Client: A methionine, one of an adjacent pair on a helix, marks the site on my target, a BLUF domain-containing protein from Comamonadaceae. The binder is a nanobody, numbered sequentially rather than by an antibody scheme.

Target: MSSPALECFFYHSVLADGQDAGCVSDIIRTARRFNAEHDITGVLVFDGEHFCQYLEGPAGPLGQLIGRLMMDPRHQGFMPLIHQPLQSPRRYAGWSMAFALLDDSAVLAPLLERDADTALGYLEEIQCKLDMA

Starting nanobody: QVQLQESGGGLVQAGGSLRVSCAASGRSLSELITAWFRQAPGKEREFLAAMLNDRFSVYGDSVRGRFTISRDYAKNSVDLQLDGLRPEDTAVYYCAAILKRLTYPGDTNEVYWGQGTQVTVSS

The two are predicted to dock like this:
């Protein structure tokens, strides 16, 4: 194949019933370790209730990670929006998992209304407003 | 309530092919995200493939290019075609599903599992 084997994946979900937001720090730590080991980059956004996550990396390890995310009991309502070959340079190069915590659920609300064709564009639009760490 | 029943496992020679099938009941496949896992003795359960929706299929690194997941809506089943089998593919193959939405009273985010089907690849 002449194309790179990098893919991107974008989904949203909801913190599972019975989980408190404190689990997010463990999620981030584990994600950063796995992603750094497997050349995956991305961003996780959390608003106290909703997650969205964009990931980019080699197809094999990314597929492995997606399977783990699908079965992770710490969230529910797993809704994939985008999974495709990466057609441009990485959006989050240097970030094994950037994290943004929002204090306003209205920021993620347009994304949760789902529009797979425009979802990534919306993420880019709000990215400049995120305090990523 | 979703129930899953796997079938199609068996003994096959290395390099051979096998098709495992997972029949779902209680809910339509259109309401489910479905996946295949396997577990060999003494090992962790391994993700193989998932049908996230009609447009998305996802594969684990060890099986990409060899295994193919597909749906049969008429039979309400999700199948996994196993090609290029190797002795290290020997395992119990499990079907899993979760609801795409919590639509009706009593719906939960739990994972539904089948009982598994044994695949044994001889050298």

Consultant: All the structures and outcomes here are computed, and none has been tested experimentally. Each design mutates the parent, meaning the best nanobody so far.

Client: Take aspartate in place of Tyr104, a CDR3 residue with no lasting target contact. I need a binder at least as good as the parent. Does this clear that bar?

Consultant: Yes, it is predicted to match it. Aspartate makes no lasting contact either, so the parent stays.

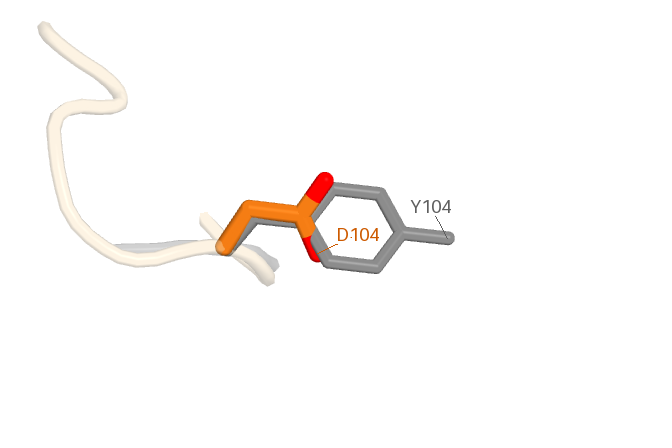
Aspartate in place of Tyr104, with no target residue near enough to draw; close-ups show old side chains gray, new ones orange and target residues blue. Throughout, dashed lines are the polar contacts of just the one model drawn; the description keeps to bonds found in a majority of the models.

Client: Val58 in CDR2 rests against the target's Gly63 and Ile66. Does binding get worse or better with tryptophan in its place?

Consultant: Neither, by prediction. The ring reaches the target's Ile66, Met70, Phe78, Pro80 and His83, but the binder's Leu52 and Phe56 lose contacts, perhaps cancelling the gain. Valine stays.

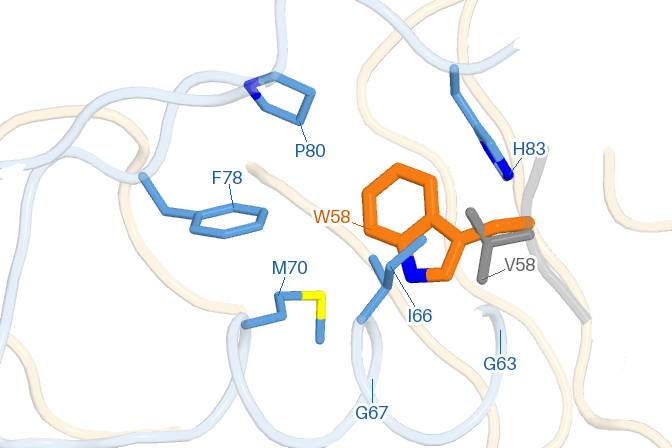
Tryptophan in place of Val58, with target residues including Ile66, Met70, Phe78 and Pro80.

Client: Neither Ser30 in CDR1 nor Leu102 in CDR3 holds a target contact. With arginine in place of Ser30 and proline in place of Leu102, do we lose affinity?

Consultant: No, predicted affinity is kept. Arginine finds no steady partner and proline only grazes the target's Gly77. Neither is carried forward.

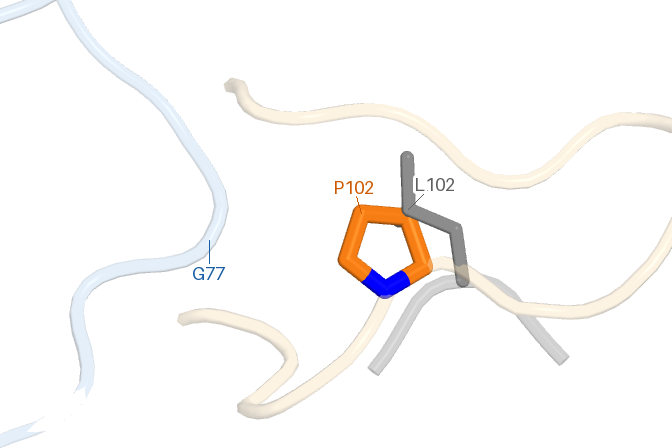
Proline in place of Leu102, beside the target's Gly77.

Client: Ala35 in CDR1 sits against the target's Met70. Judge glutamate in its place: does binding drop?

Consultant: Yes, predicted binding drops sharply, and no reliable bound arrangement emerges. A larger, charged side chain probably cannot be buried against methionine. Alanine stays.

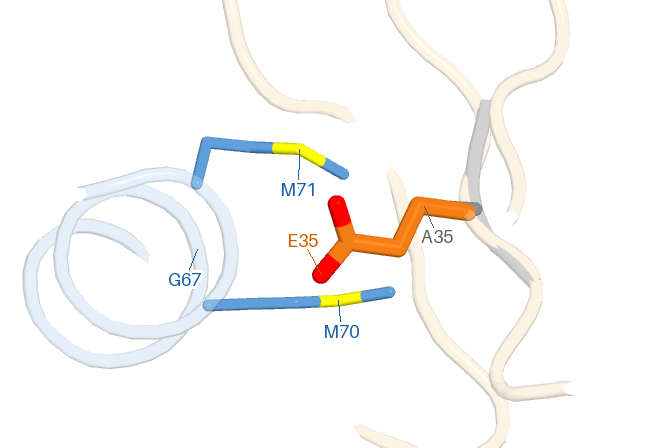
Glutamate in place of Ala35, overlaid on the parent's pose with the target's Gly67, Met70 and Met71.

Client: Lys100 and Arg101 in CDR3 have no consistent contacts. What do proline in place of Lys100 and tyrosine in place of Arg101 do to affinity?

Consultant: They raise it in the prediction, making this the parent. Pro100 forms a backbone-to-backbone hydrogen bond with the target's Gly77, and Tyr101 lies against its Met79. Proline may steady the loop while the ring adds nonpolar contact, but their contributions cannot be separated.

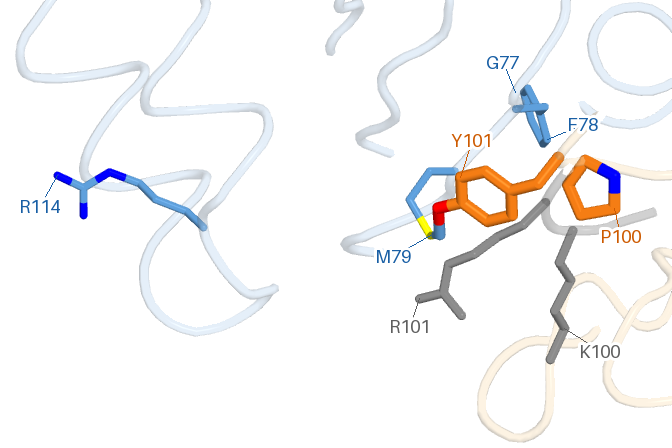
Proline in place of Lys100 and tyrosine in place of Arg101, with the target's Gly77, Phe78, Met79 and Arg114.

Client: Ser57 in CDR2 just brushes the target's His83. Does glycine in its place measure up to the parent?

Consultant: Yes, it comes out level in the prediction. Glycine brushes His83 too, and contacts elsewhere are both gained and lost. The hydroxyl seems dispensable, but the parent stays.

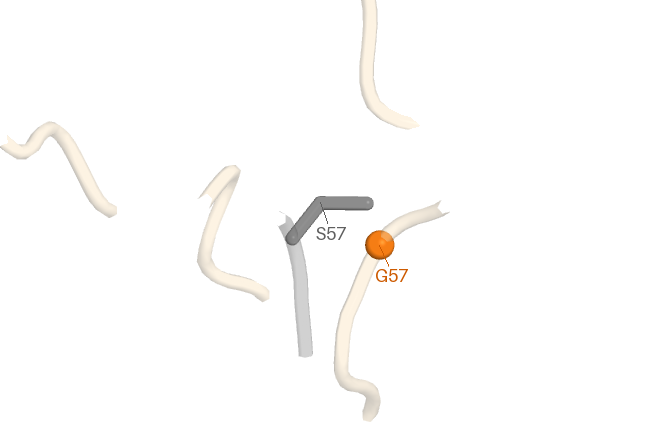
Glycine in place of Ser57, with no target residue near enough to draw.

Client: Phe56 in CDR2 lies along the target's Pro80, Leu81, Ile82 and His83. Is binding worse or better with valine in its place?

Consultant: Worse, the prediction says. Valine keeps only His83, and the binder's Pro100 loses its hydrogen bond. A short nonpolar side chain probably cannot replace the ring's coverage, so phenylalanine stays.

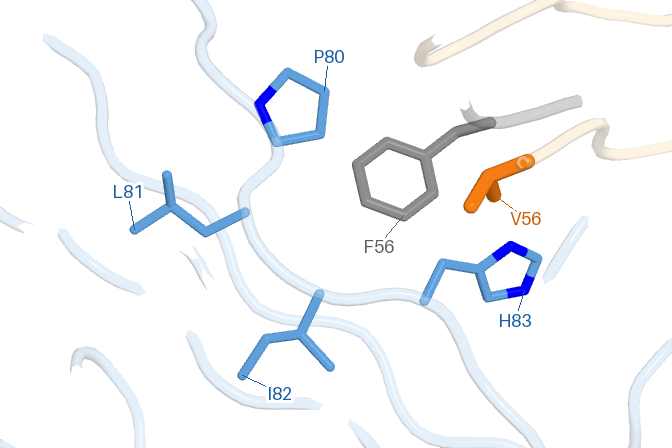
Valine in place of Phe56, with the target's Pro80, Leu81, Ile82 and His83.

Client: Val111 in CDR3 touches the target's Met71. Does tyrosine in its place cost affinity?

Consultant: Yes, predicted affinity falls. Tyrosine hydrogen-bonds to the backbone of the target's Met70 but gives up Met71, and the binder's Pro100 and Tyr101 lose their holds on Gly77 and Met79. The bulk may displace the loop. We keep valine.

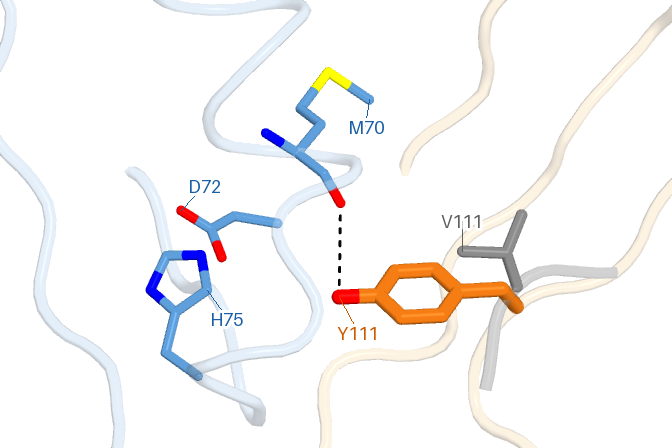
Tyrosine in place of Val111, with the parent overlaid on the new pose beside the target's Met70, Asp72 and His75.

Client: In CDR2, Ala50 meets the target's Met70, and Val58 its Ile66 and His83. Judge valine in place of Ala50 with tyrosine in place of Val58: does binding drop?

Consultant: Yes, steeply in the prediction, leaving no trustworthy pose, so we discard both. Enlarging both may crowd the target's helix. The earlier tolerance of tryptophan at 58 casts suspicion on Val50, but nothing isolates it.

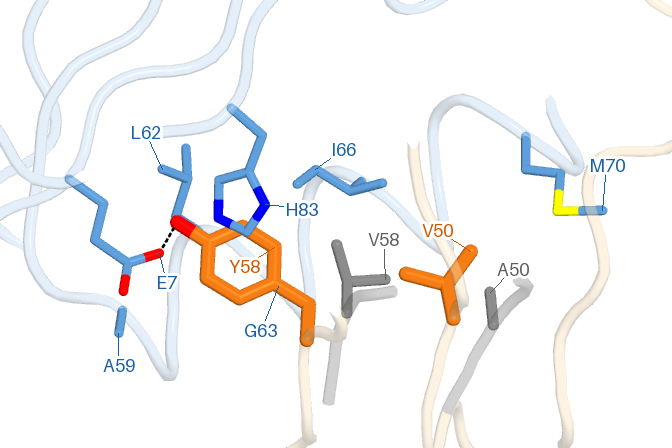
Valine in place of Ala50 and tyrosine in place of Val58, with target residues including Gly63, Ile66, Met70 and His83.

Client: Leu52 in CDR2 contacts the target's Phe9, Ile66 and Pro80, while Phe56 spans its Pro80 through His83. What do methionine in place of Leu52 and asparagine in place of Phe56 do to affinity?

Consultant: They leave predicted affinity about where it is, and the parent stays. Methionine keeps Pro80, while asparagine hydrogen-bonds to the backbone and side chain of His83. Those bonds, which valine's side chain cannot make, may offset the missing ring.

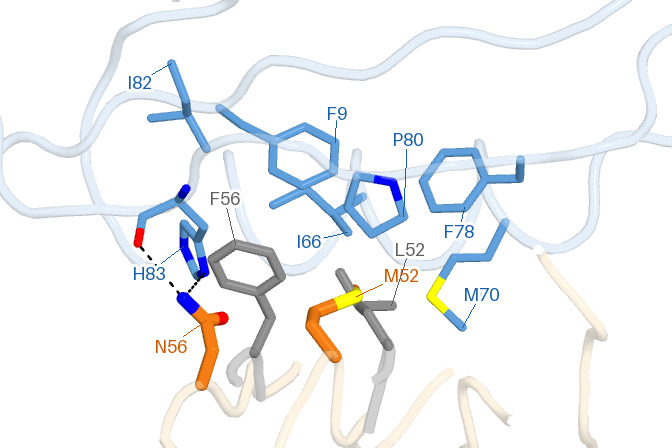
Methionine in place of Leu52 and asparagine in place of Phe56, with target residues including Phe9, Pro80 and His83.

Client: From those same parent contacts, try threonine in place of Leu52 with asparagine in place of Phe56. Does that clear the bar?

Consultant: No, it is predicted to fall far short, with no dependable pose, and is dropped. Only position 52 differs from the previous design. Alongside Asn56, at least, threonine seems too short and polar for the hydrophobic patch around the target's Pro80.

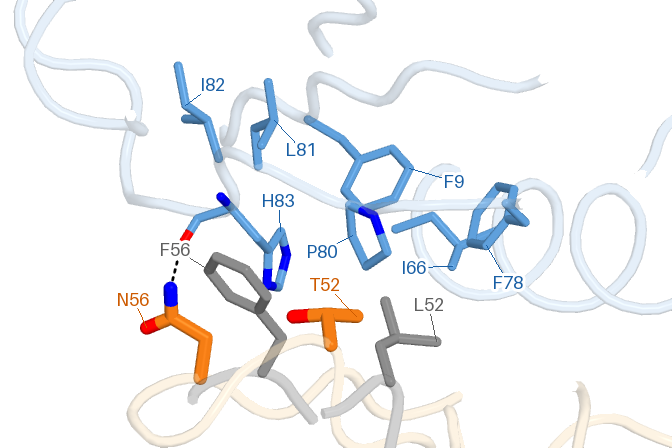
Threonine in place of Leu52 and asparagine in place of Phe56, with target residues including Phe9, Ile66, Pro80 and His83.

Client: Arg55 in CDR2 skims the target's Leu81 and Ala116. Is binding worse or better with lysine in its place?

Consultant: Most likely neither, going by the prediction. Lysine keeps the charge but no steady contact, suggesting those glancing touches matter little. Arginine stays.

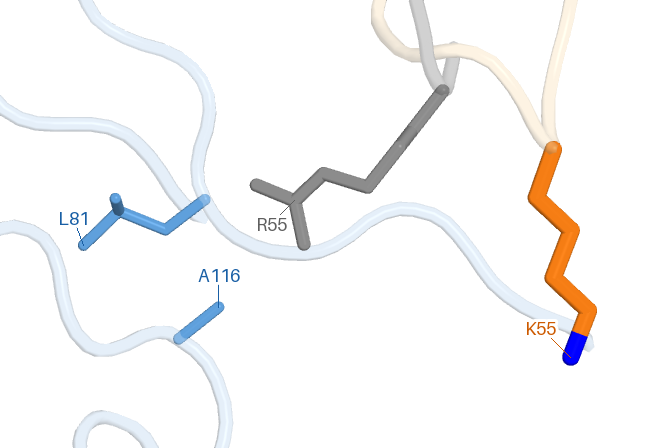
Lysine in place of Arg55, with the target's Leu81 and Ala116.

Client: In this parent, Leu102 leans on the target's Gln76. With only proline in place of Leu102, do we lose affinity?

Consultant: No, we gain a great deal in the prediction, and this becomes the parent. Proline still meets Gln76, while the binder's Ile33 and Ala35 pick up the target's Met71. Proline restricts the backbone and may brace a loop now holding Pro100 and Tyr101. Its earlier, neutral showing lacked those neighbours and included Arg30, so context probably matters.

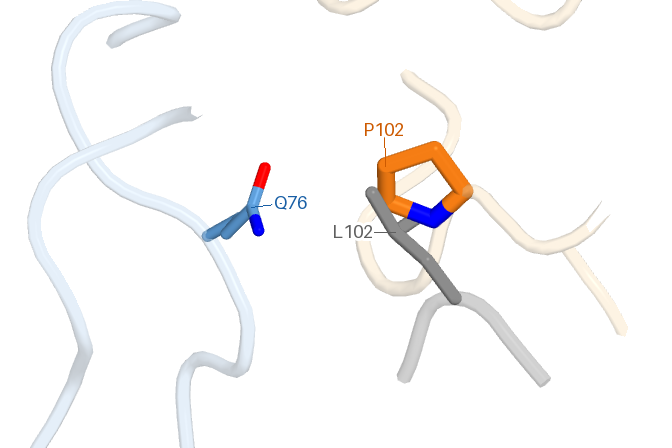
Proline in place of Leu102, beside the target's Gln76.

Client: Tyr59 in CDR2 lightly touches the target's Gly60, Gly63 and Gln64. Judge aspartate in its place: does binding drop?

Consultant: Yes, predicted binding drops heavily, so tyrosine stays. Aspartate makes the same faint contacts, yet CDR3 loses holds on the target's Pro73, Gln76 and Phe78. The local contacts don't explain this; tyrosine may support the nanobody's own structure.

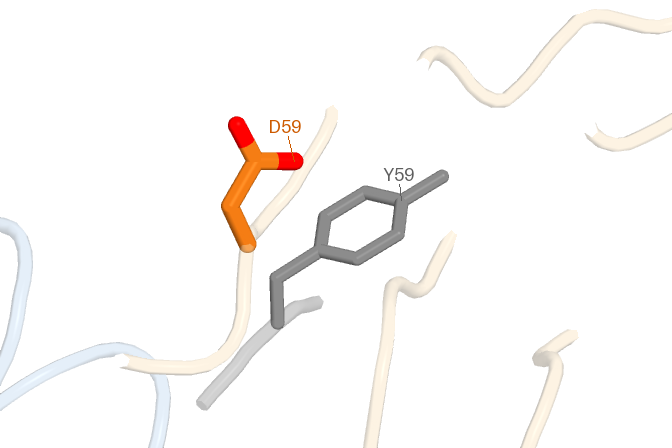
Aspartate in place of Tyr59, with no target residue near enough to draw.

Client: Ile98 in CDR3 lies against the target's Met71 and Pro73. What does lysine in its place do to affinity?

Consultant: It raises predicted affinity, giving a new parent. Lysine keeps those contacts, reaches the target's Asp72 and hydrogen-bonds to its His75 backbone. The long carbon chain probably stands in for isoleucine, while the positive tip suits the nearby aspartate and backbone oxygen.

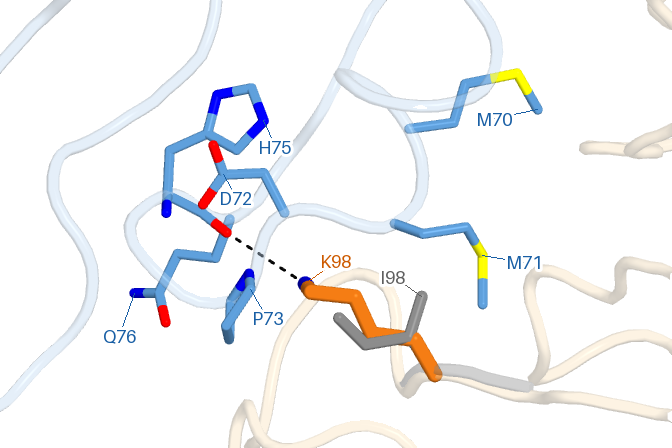
Lysine in place of Ile98, with target residues including Met71, Asp72, Pro73 and His75.

Client: Leu52 now touches the target's Pro80, and Tyr59 still skims its helix. Does phenylalanine in place of Leu52 with tryptophan in place of Tyr59 clear the bar?

Consultant: No, it falls well short in the prediction, and the parent stays. Phe52 reaches the target's Met70, Phe78 and Pro80, but the binder's Phe56 loses Ile66 and Met70, and Trp59 only grazes Gly63. The rings at 52 and 56 may compete for space, though either mutation could be responsible.

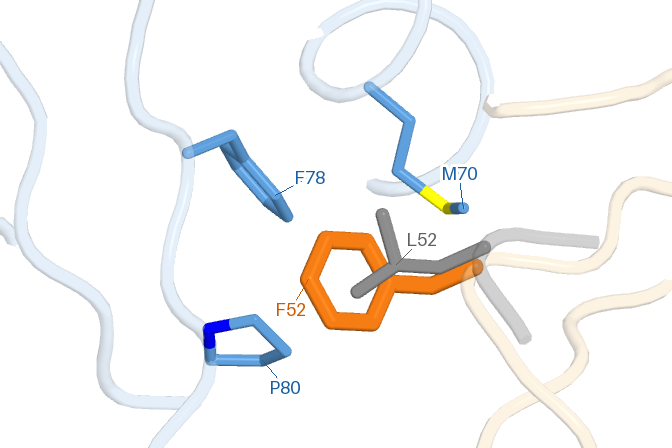
Phenylalanine in place of Leu52, with the target's Met70, Phe78 and Pro80.

Client: Lys98 engages the target's Met71, Asp72, Pro73 and His75. Is binding worse or better with glutamate in its place?

Consultant: Much worse, as modelled, so lysine stays. Glutamate keeps only Met71. It cannot donate the hydrogen bond to His75 and is probably repelled by Asp72.

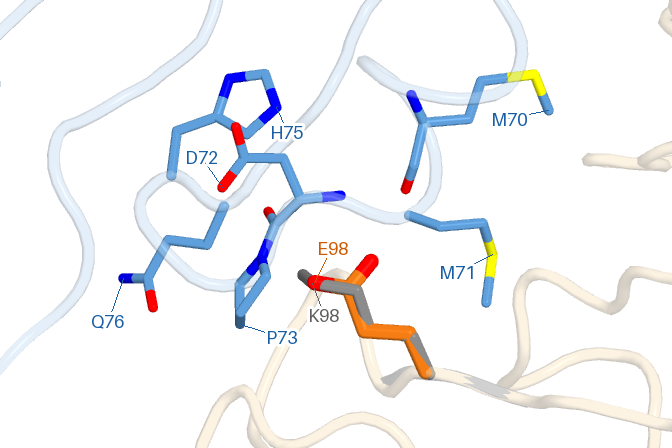
Glutamate in place of Lys98, with target residues including Met71, Asp72, Pro73 and His75.

Client: Which design is best overall?

Consultant: The one carrying Lys98, Pro100, Tyr101 and Pro102, all in CDR3. It is predicted to bind far better than the start, with a confidently modelled interface.

Final nanobody: QVQLQESGGGLVQAGGSLRVSCAASGRSLSELITAWFRQAPGKEREFLAAMLNDRFSVYGDSVRGRFTISRDYAKNSVDLQLDGLRPEDTAVYYCAAKLPYPTYPGDTNEVYWGQGTQVTVSS

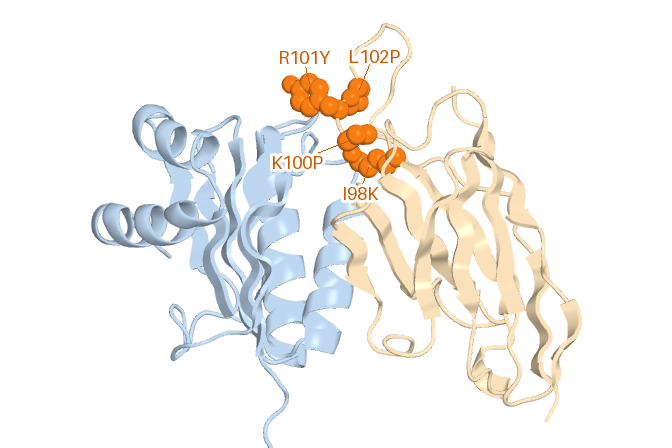
The final complex, target pale blue and binder pale orange, with side chains that differ from the start as orange spheres.

Client: What does this target want from a binder?

Consultant: The predictions favor nonpolar cover for its Met70 and Met71, supplied by the binder's Ile33, Phe37, compact Val111 and small Ala35 and Ala50. Its patch of Phe9, Ile66, Pro80 and His83 suits the binder's Leu52, Phe56 and Val58, although methionine at 52 with asparagine at 56 is tolerated. The framework's Phe47, Asp61 and Arg64 also meet the helix but remain untested.

For the target's loop from Asp72 to Gly77, they favor a long, positive side chain at binder position 98, followed by Pro100, Tyr101 and Pro102. They argue against acids at 35, 59 or 98, tyrosine at 111, valine at 56, threonine at 52 alongside Asn56, and enlarging 50 with 58 or 52 with 59.